Substitutions in an antibody Fv against a bacterial PIN domain-containing protein

The target was a bacterial PIN domain-containing protein, or possibly one domain of it: MRRDRYLFDTHALIFWSNKLSVSAEFITFFDEQDRQGTLFVSSISFWEIAFLVQKKRLDLTDVHAWKNELFHHTNLHLIDPSASDMIDSTMLPPHHQDPFDRLLITQANRNGLILVTRDLEIQKYEVARIWL

The starting design was an antibody Fv: VH: QVQLVQSGAEVKKPGSSVKVSCKASGGSISSYAMHWVRQAPGQGLEWIGRIVLMLNIENYNQKFKGRATITADKSTSTAYMELSSLRSEDTAVYYCARDLSIGKSPLAYWGQGTLVTVSS VL: QIQLTQSPSSLSASVGDRVTITCSASSSVKIVYWYQQKPGKAPKAWIYYTDKLESGVPSRFSGSGSGTDYTLTISSLQPEDFATYYCQQQSNDLFTFGGGTKVEIK

Predicted structure:
Amino acid sequence: MRRDRYLFDTHALIFWSNKLSVSAEFITFFDEQDRQGTLFVSSISFWEIAFLVQKKRLDLTDVHAWKNELFHHTNLHLIDPSASDMIDSTMLPPHHQDPFDRLLITQANRNGLILVTRDLEIQKYEVARIWL
Amino acid sequence: QVQLVQSGAEVKKPGSSVKVSCKASGGSISSYAMHWVRQAPGQGLEWIGRIVLMLNIENYNQKFKGRATITADKSTSTAYMELSSLRSEDTAVYYCARDLSIGKSPLAYWGQGTLVTVSS
Amino acid sequence: QIQLTQSPSSLSASVGDRVTITCSASSSVKIVYWYQQKPGKAPKAWIYYTDKLESGVPSRFSGSGSGTDYTLTISSLQPEDFATYYCQQQSNDLFTFGGGTKVEIK
Repeated sequence: MRRDRYLFDTHALIFWSNKLSVSAEFITFFDEQDRQGTLFVSSISFWEIAFLVQKKRLDLTDVHAWKNELFHHTNLHLIDPSASDMIDSTMLPPHHQDPFDRLLITQANRNGLILVTRDLEIQKYEVARIWL
Repeated sequence: QVQLVQSGAEVKKPGSSVKVSCKASGGSISSYAMHWVRQAPGQGLEWIGRIVLMLNIENYNQKFKGRATITADKSTSTAYMELSSLRSEDTAVYYCARDLSIGKSPLAYWGQGTLVTVSS
Repeated sequence: QIQLTQSPSSLSASVGDRVTITCSASSSVKIVYWYQQKPGKAPKAWIYYTDKLESGVPSRFSGSGSGTDYTLTISSLQPEDFATYYCQQQSNDLFTFGGGTKVEIK
């Protein structure tokens, strides 16, 4: 039986790791995916988090330290976008303008991952997606 | 291992306020929330609220909205809970508890407790 | 707001007995957590995600349930299991404890 694999968007990563504004079902399910090694995060999300800290939208003293602690306590798999991912993301239909989200959609499709997102604009794309 | 060390016992008069501190040392986290829970003598556990430090978001039990304020000072790794307009039924042991556990219980690490006695 | 009702509020049992504690929610929840508290001590996390034991918890403990009805079971009560047990749930960024069940050894 093929085991589904999941890619967090940046919002999902932040809220899962803080157990904030997500259901108990969401927490239980993705904690189990983490234990099974089927939960992925993109380096793009850490780039976005660093910008949010610089803009004072997140309050982290040290983003590197937070990233290191996150990976120390989880089985999250880190994926990097390829040059092909970056190029192909520009070719998506123009429903969503955020280049970070467009790259995440492209990475999800390329790697056969289910994108974890509640962004309604993403439902306009051909990408497997979930929000519990 | 994370240790949570709370301020000492307090005796307060009705109508006053109390501010209990909780200093965190050791350990590391992938999520970062500090909770406050109280327990009146011979009674059960009662959740007061929490602060999610990464986002500076607070959530409160409705029973304590307007009276409880949870804050933190990241430079000293210390959280605070202030309870105003004290009444005798606020006599309890007040605990801080920290959520360090992706994939485990949300109240994984507890302080030693602070007894607050409200009497005339 | 979800309320958790534990029963019984207290019980006395002999060493070796099977003990079952119940936790009933006012509306459906997905999971329940359990905490053990000994007199004069802070609570300890005991069972997470309804049925998974925290590190160091003896295998005689088990949890089960779904929807509104959850249980903690001690298959063969030992003297060190004298404690009060609390269930807990999280929903809508709010946390709720059950009233507790005190287990006394005869």

All structures and binding effects described here were predicted by computation, and none was measured. Numbering runs sequentially along each chain, without an antibody numbering scheme. Binder residues are marked VH or VL, and unmarked residues belong to the target.

In the starting model, VH Met54 of CDR-H2 lay among Ile14, Leu58, Leu60 and Trp66. VH Asp99 of CDR-H3 formed a salt bridge with Lys19, and VH Lys74 of the framework formed another with Asp59. The VL loops met Ser21 and the helix bearing Ala24, Thr28, Asp31 and Arg35. Each round began from the baseline, meaning the best design so far, and was compared with it.

1. The first round combined VH p.Ser30Arg, VH p.Arg50Tyr and VL p.Lys30Ser. The serine had grazed Trp66 and Glu69, the arginine had hydrogen-bonded to the Lys19 backbone, and the lysine had rested on Ala24. Predicted affinity fell sharply. No reliable pose emerged, so the cause was unclear, although tyrosine may have been a poor replacement for arginine's long hydrogen-bond donor.

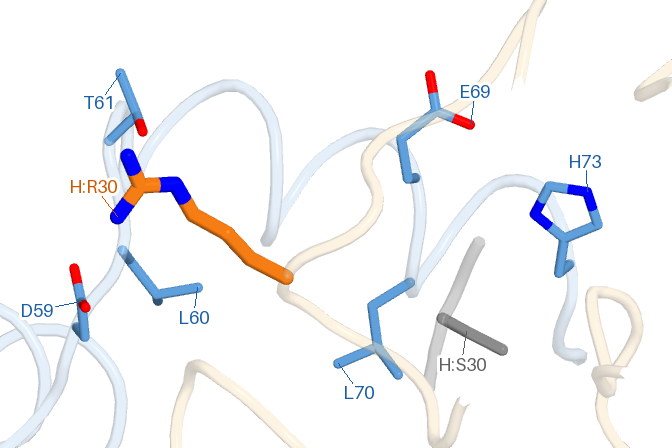
VH p.Ser30Arg near Leu60 and Glu69, with the old side chain gray, the new one orange and target residues blue. In every panel, a dashed line is a polar contact in that particular model; the text counts only contacts that most of the models share.

2. VH p.Met54Glu, VH p.Asn56Tyr and VL p.Tyr48Leu replaced the methionine in the Leu60 and Trp66 patch, an asparagine hydrogen-bonded to Asp59, and a tyrosine at the edge of Arg35. The modelled interaction got much weaker. The variant could not be placed with confidence, but burying glutamate's charge among hydrophobic side chains was a plausible cost.

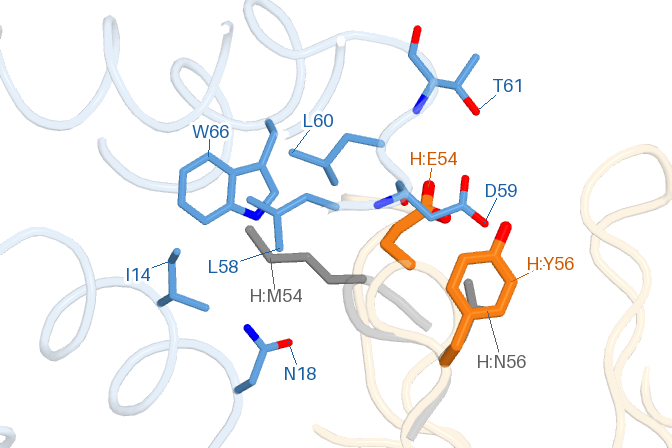
VH p.Met54Glu and VH p.Asn56Tyr with Leu58, Asp59, Leu60 and Trp66.

3. VH p.Met54Tyr changed only that methionine, which also made a backbone hydrogen bond with Asp59. The substitution was expected to reduce affinity greatly. Again there was no dependable pose. The patch probably suited a flexible, nonpolar chain better than a rigid ring with a hydroxyl group.

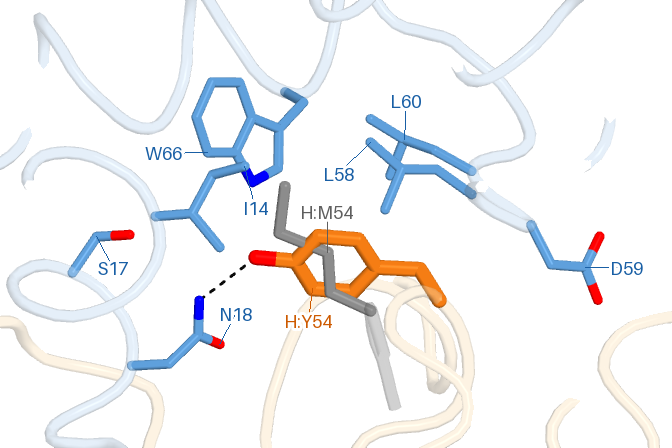
VH p.Met54Tyr with Ile14, Leu58, Leu60 and Trp66.

4. VH p.Arg50Lys and VH p.Asp99Thr altered partners of Lys19, while VL p.Tyr49His replaced a ring lying across Thr28, Asp31 and Arg35. Predicted affinity fell. The new lysine only brushed Lys19 and Leu20, the threonine made no lasting contact, and the histidine held only Asp31. Loosening the polar network around Lys19 may have contributed.

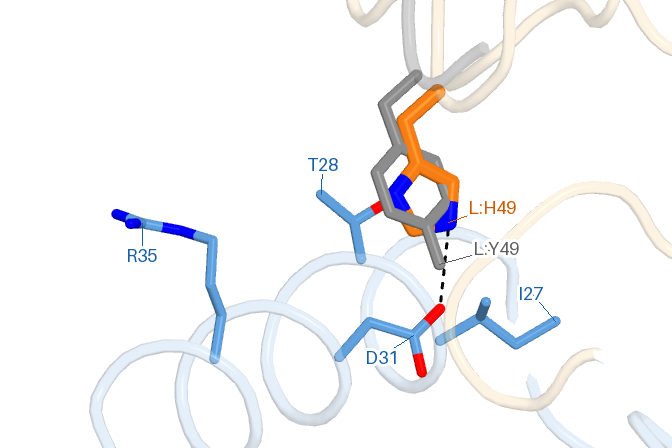
VL p.Tyr49His beside Thr28, Asp31 and Arg35.

5. VL p.Gln90Tyr replaced a CDR-L3 glutamine hydrogen-bonded to the Lys19 backbone. Predicted affinity hardly moved, and the baseline stayed. Tyrosine kept that bond, added one to the Val22 backbone and leaned on Lys19. Hydrogen bonds lost from VH Lys104 to Lys19 and from VL Asp93 to Ser21 perhaps cancelled the gain.

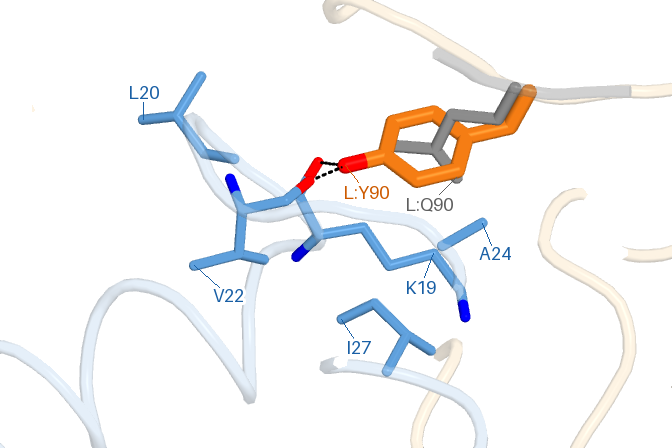
VL p.Gln90Tyr near Lys19 and Val22.

6. This round joined VH p.Ser31Asn, VH p.Met34Phe and VH p.Ser101Gly. VH Ser31 had skimmed Asn18, VH Met34 had no stable target contact, and VH Ser101 had bonded to Lys19 through its backbone. The modelled interaction was essentially unchanged, and nothing was kept. Asparagine reached Leu60 and Trp66 while glycine lost the hydrogen bond, possibly an even trade.

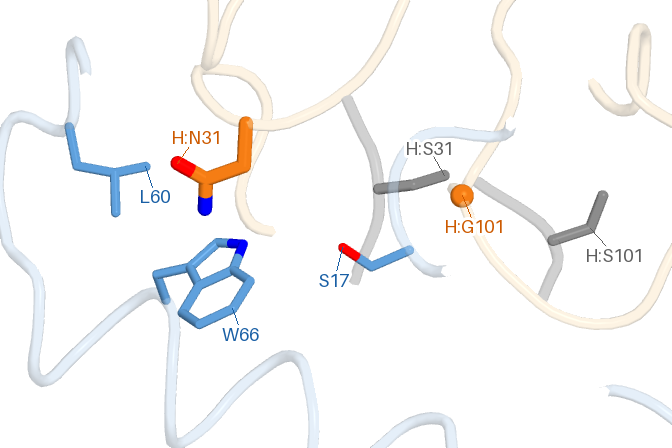
VH p.Ser31Asn and VH p.Ser101Gly with Ser17, Leu60 and Trp66.

7. VH p.Ser31Phe, VH p.Lys104Pro and VL p.Lys30Phe replaced the serine near Asn18, a lysine whose backbone bonded to Lys19, and the lysine on Ala24. Predicted affinity rose, and this variant became the baseline. VH Phe31 settled against Leu60, Ala65, Trp66 and Glu69, and VL Phe30 covered Ala24, Glu25 and Thr28. VH Tyr32 also gained a hydrogen bond to Glu69. Surface buried by the rings probably outweighed the bond lost with proline, though no substitution was tested alone.

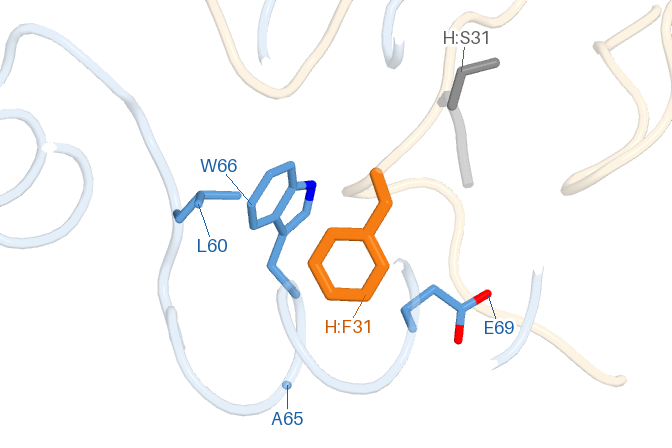
VH p.Ser31Phe with Leu60, Ala65, Trp66 and Glu69.

8. Next came VH p.Val52Asp, VH p.Ile102Phe and VL p.Phe30Ile. The valine had touched Asn18 and Leu20, the isoleucine had by now only grazed Thr74, and the phenylalanine had covered Ala24, Glu25 and Thr28. The combination was expected to hurt. VH Asp52 hydrogen-bonded to Asn18 and VH Phe102 spread over Trp66, Leu70 and their neighbours, but VL Ile30 reached only Ala24. VH Arg50 and VH Asp99 also lost their bonds to Lys19, which may have cost more than the new packing returned.

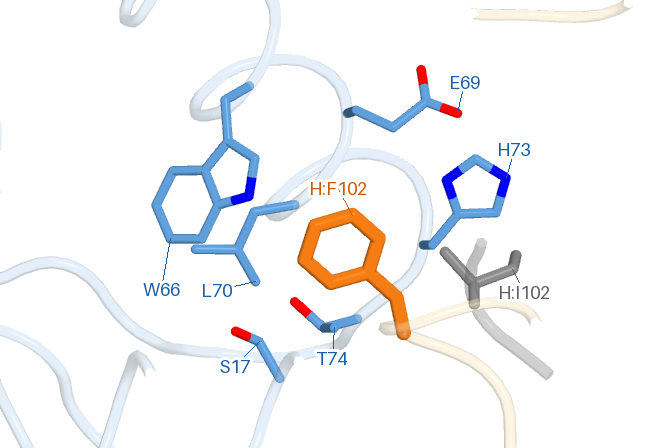
VH p.Ile102Phe near Trp66, Leu70, His73 and Thr74.

9. VH p.Leu53Phe, VH p.Met54Phe, VH p.Ser101Phe and VL p.Phe30Tyr changed residues that had, respectively, brushed Asp59, occupied the hydrophobic patch, touched His73 and lain along the Ala24 helix. The modelled interaction got weaker. VH Phe54 stayed in the patch and VH Phe101 gained packing, while VL Tyr30 missed Thr28. The added bulk may have shifted the loops, since the Lys19 salt bridge and the bond from VH Tyr32 to Glu69 both disappeared.

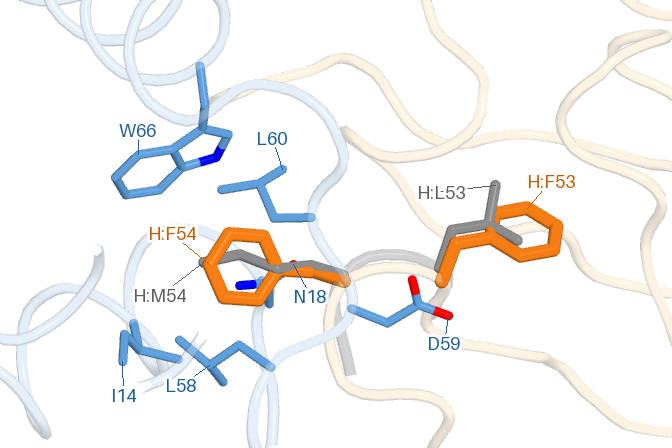
VH p.Met54Phe and VH p.Leu53Phe with Asp59, Leu60 and Trp66.

10. This round combined VH p.Met34Ile, VH p.Ser101Gly, VL p.Ile31Val and VL p.Gln90Leu. The methionine had no steady target partner, the serine had touched His73, the isoleucine had met Ala24, and the glutamine had bonded to the Lys19 backbone. The set was expected to enhance affinity and was carried forward. None of the new residues made more than a glancing contact, so the contacts did not explain the gain.

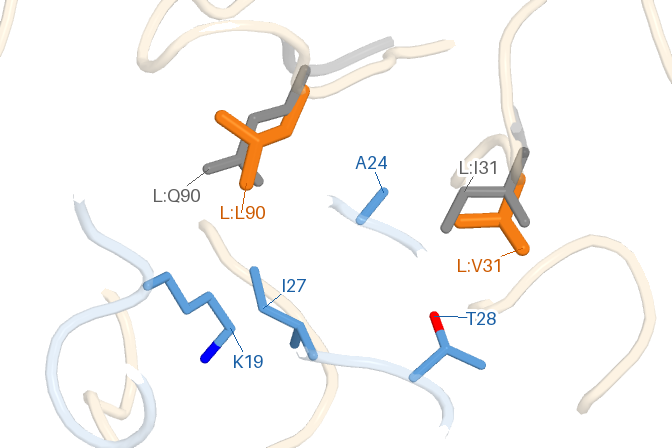
VL p.Gln90Leu and VL p.Ile31Val with Lys19, Ala24, Ile27 and Thr28.

11. VL p.Asp93Asn removed the charge from a CDR-L3 residue hydrogen-bonded to the Ser21 backbone. Predicted affinity fell. Asparagine preserved that bond, although VH Val52 slipped off Leu20. Because the two side chains are so similar in shape, the negative charge itself probably mattered, perhaps through attraction to nearby Lys19.

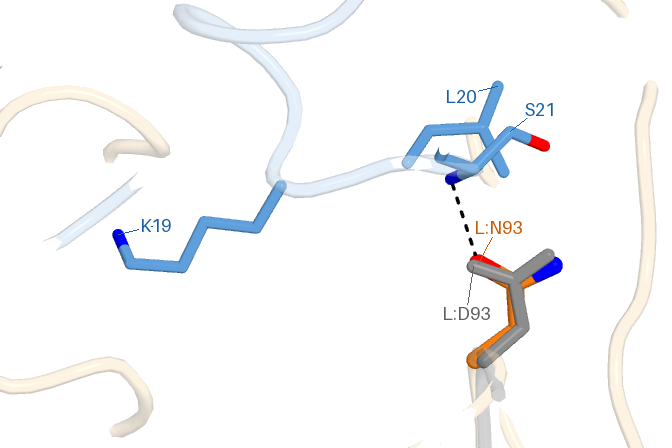
VL p.Asp93Asn beside Lys19, Leu20 and Ser21.

12. VL p.Phe30Tyr added a hydroxyl to the ring on Ala24, Glu25 and Thr28. Predicted affinity stayed about level, and phenylalanine was retained. Tyrosine covered the same residues, suggesting that the ring did the work and that this substitution was not the main problem in round 9.

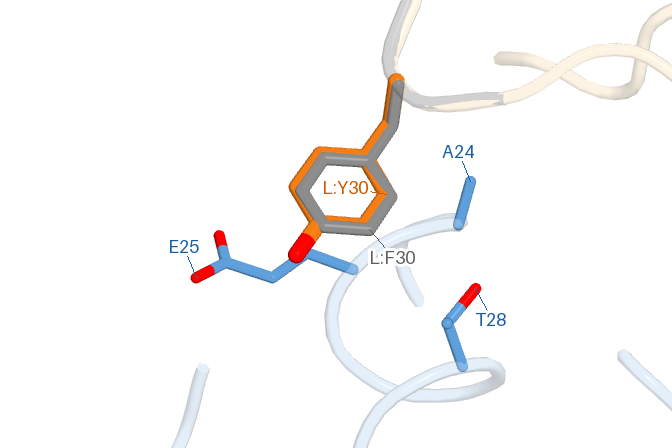
VL p.Phe30Tyr against Ala24, Glu25 and Thr28.

13. VH p.Ile57Tyr, VL p.Leu90Arg and VL p.Asp93Asn replaced an isoleucine on Leu20, a leucine loosely beside Lys19, Ala24 and Ile27, and the aspartate bonded to Ser21. The modelled interaction got far weaker. Tyrosine and asparagine kept the earlier contacts, while arginine pressed against Lys19 and VH Gly103 lost its backbone bond to that residue. Adding a positive charge and removing a negative one near a target lysine was a likely source of the penalty.

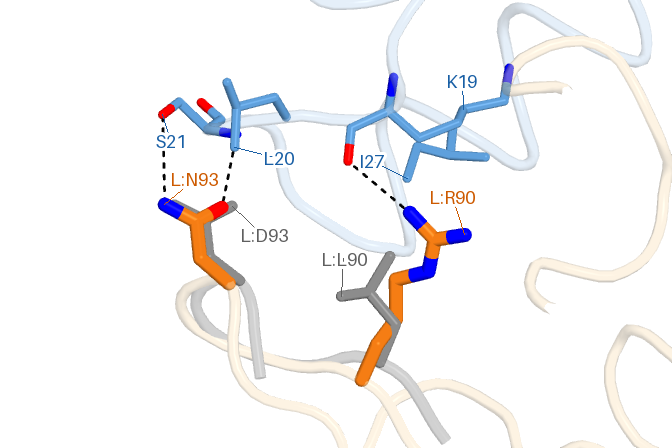
VL p.Asp93Asn and VL p.Leu90Arg with Lys19, Leu20 and Ser21.

14. VH p.Met54Phe, VH p.Gly101Asp and VH p.Ser105Arg altered the patch methionine and CDR-H3 residues in faint contact with Lys19. Together they were expected to reduce affinity. Phenylalanine reproduced the methionine's contacts, aspartate met His73, and arginine remained marginal. Packing shifted elsewhere, with losses at Trp16, Leu20 and Thr61 and gains at Asp31 and Glu69, leaving no clear single cause.

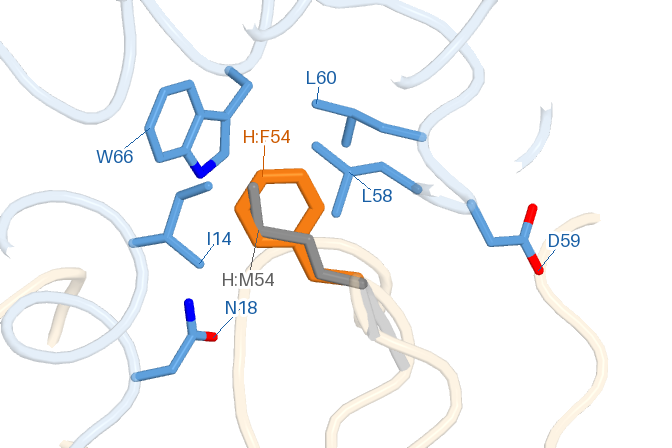
VH p.Met54Phe among Ile14, Leu58, Leu60 and Trp66.

15. VH p.Ala33Pro changed a CDR-H1 alanine that had no persistent target contact. It was expected to help and joined the baseline. Proline rested against Asn18. Its ring restricts backbone motion, so it may also have steadied the loop carrying VH Phe31 and VH Tyr32.

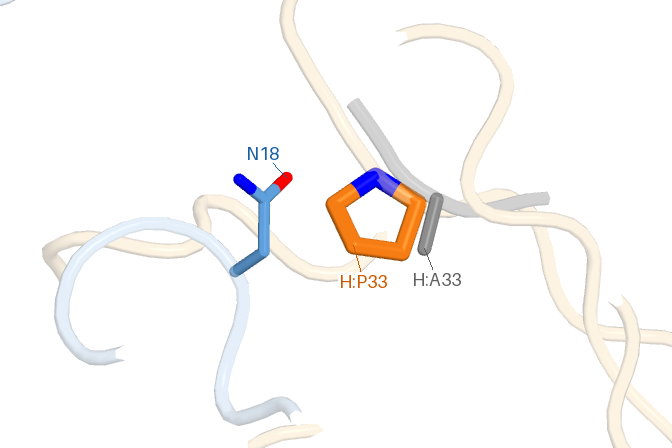
VH p.Ala33Pro beside Asn18.

16. VH p.Arg50Trp, VH p.Met54Phe and VH p.Gly101Asp were tried together. The arginine had bonded to the Asn18 and Lys19 backbones, the methionine had lain on Leu60 and Trp66, and the glycine backbone had bonded to Lys19. Predicted affinity fell steeply, and no trustworthy pose was found. The latter two substitutions had appeared in the milder loss of round 14, which cast suspicion on the tryptophan, although the backgrounds differed.

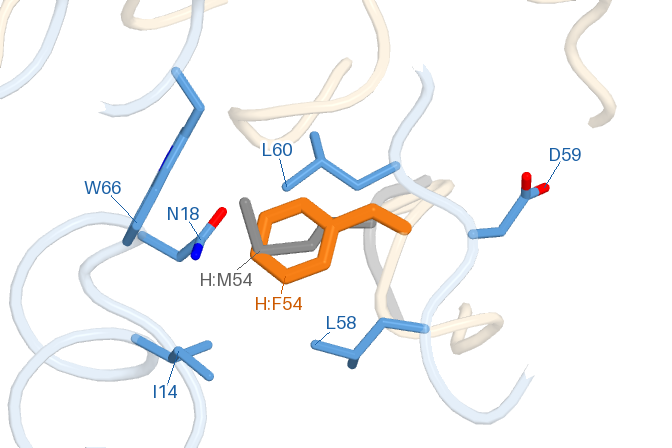
VH p.Met54Phe near Asp59, Leu60 and Trp66.

The best design was the one from round 15: VH: QVQLVQSGAEVKKPGSSVKVSCKASGGSISFYPIHWVRQAPGQGLEWIGRIVLMLNIENYNQKFKGRATITADKSTSTAYMELSSLRSEDTAVYYCARDLGIGPSPLAYWGQGTLVTVSS VL: QIQLTQSPSSLSASVGDRVTITCSASSSVFVVYWYQQKPGKAPKAWIYYTDKLESGVPSRFSGSGSGTDYTLTISSLQPEDFATYYCQQLSNDLFTFGGGTKVEIK

It carried VH p.Ser31Phe, VH p.Ala33Pro, VH p.Met34Ile, VH p.Ser101Gly, VH p.Lys104Pro, VL p.Lys30Phe, VL p.Ile31Val and VL p.Gln90Leu. Its interface was modelled confidently, and its predicted affinity was far above that of the starting design.

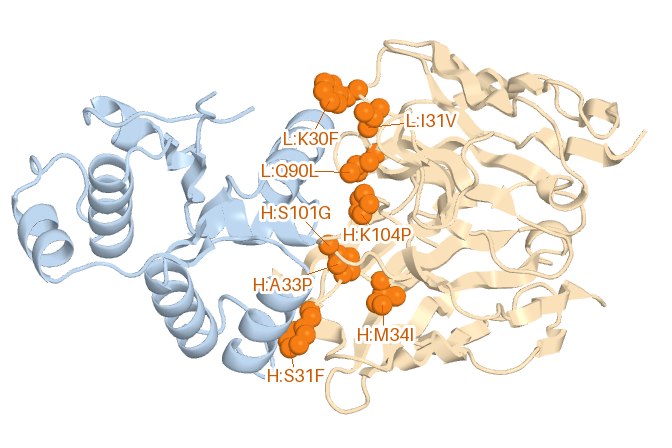
The final complex, with the target pale blue, the binder pale orange and side chains that differ from the start as orange spheres.

Overall, the predictions favored nonpolar cover of Leu60 and Trp66, supplied by VH Met54 and VH Phe31, and an aromatic ring at VL position 30 along the Ala24 helix. The two rings arrived together with VH Pro104, so their separate worth remained uncertain. Proline at VH position 33, beside Asn18, was favored on its own. Around Lys19 and Ser21, the preferred designs kept a polar network of VH Arg50, VH Asp99, the CDR-H3 backbone and negatively charged VL Asp93.

The predictions disfavored tyrosine at VH position 54 and asparagine at VL position 93, each tested alone. Evidence from combinations also argued against glutamate or phenylalanine at VH position 54, replacing VH Arg50, placing arginine at VL position 90, and adding aromatic packing at the expense of the Lys19 salt bridge.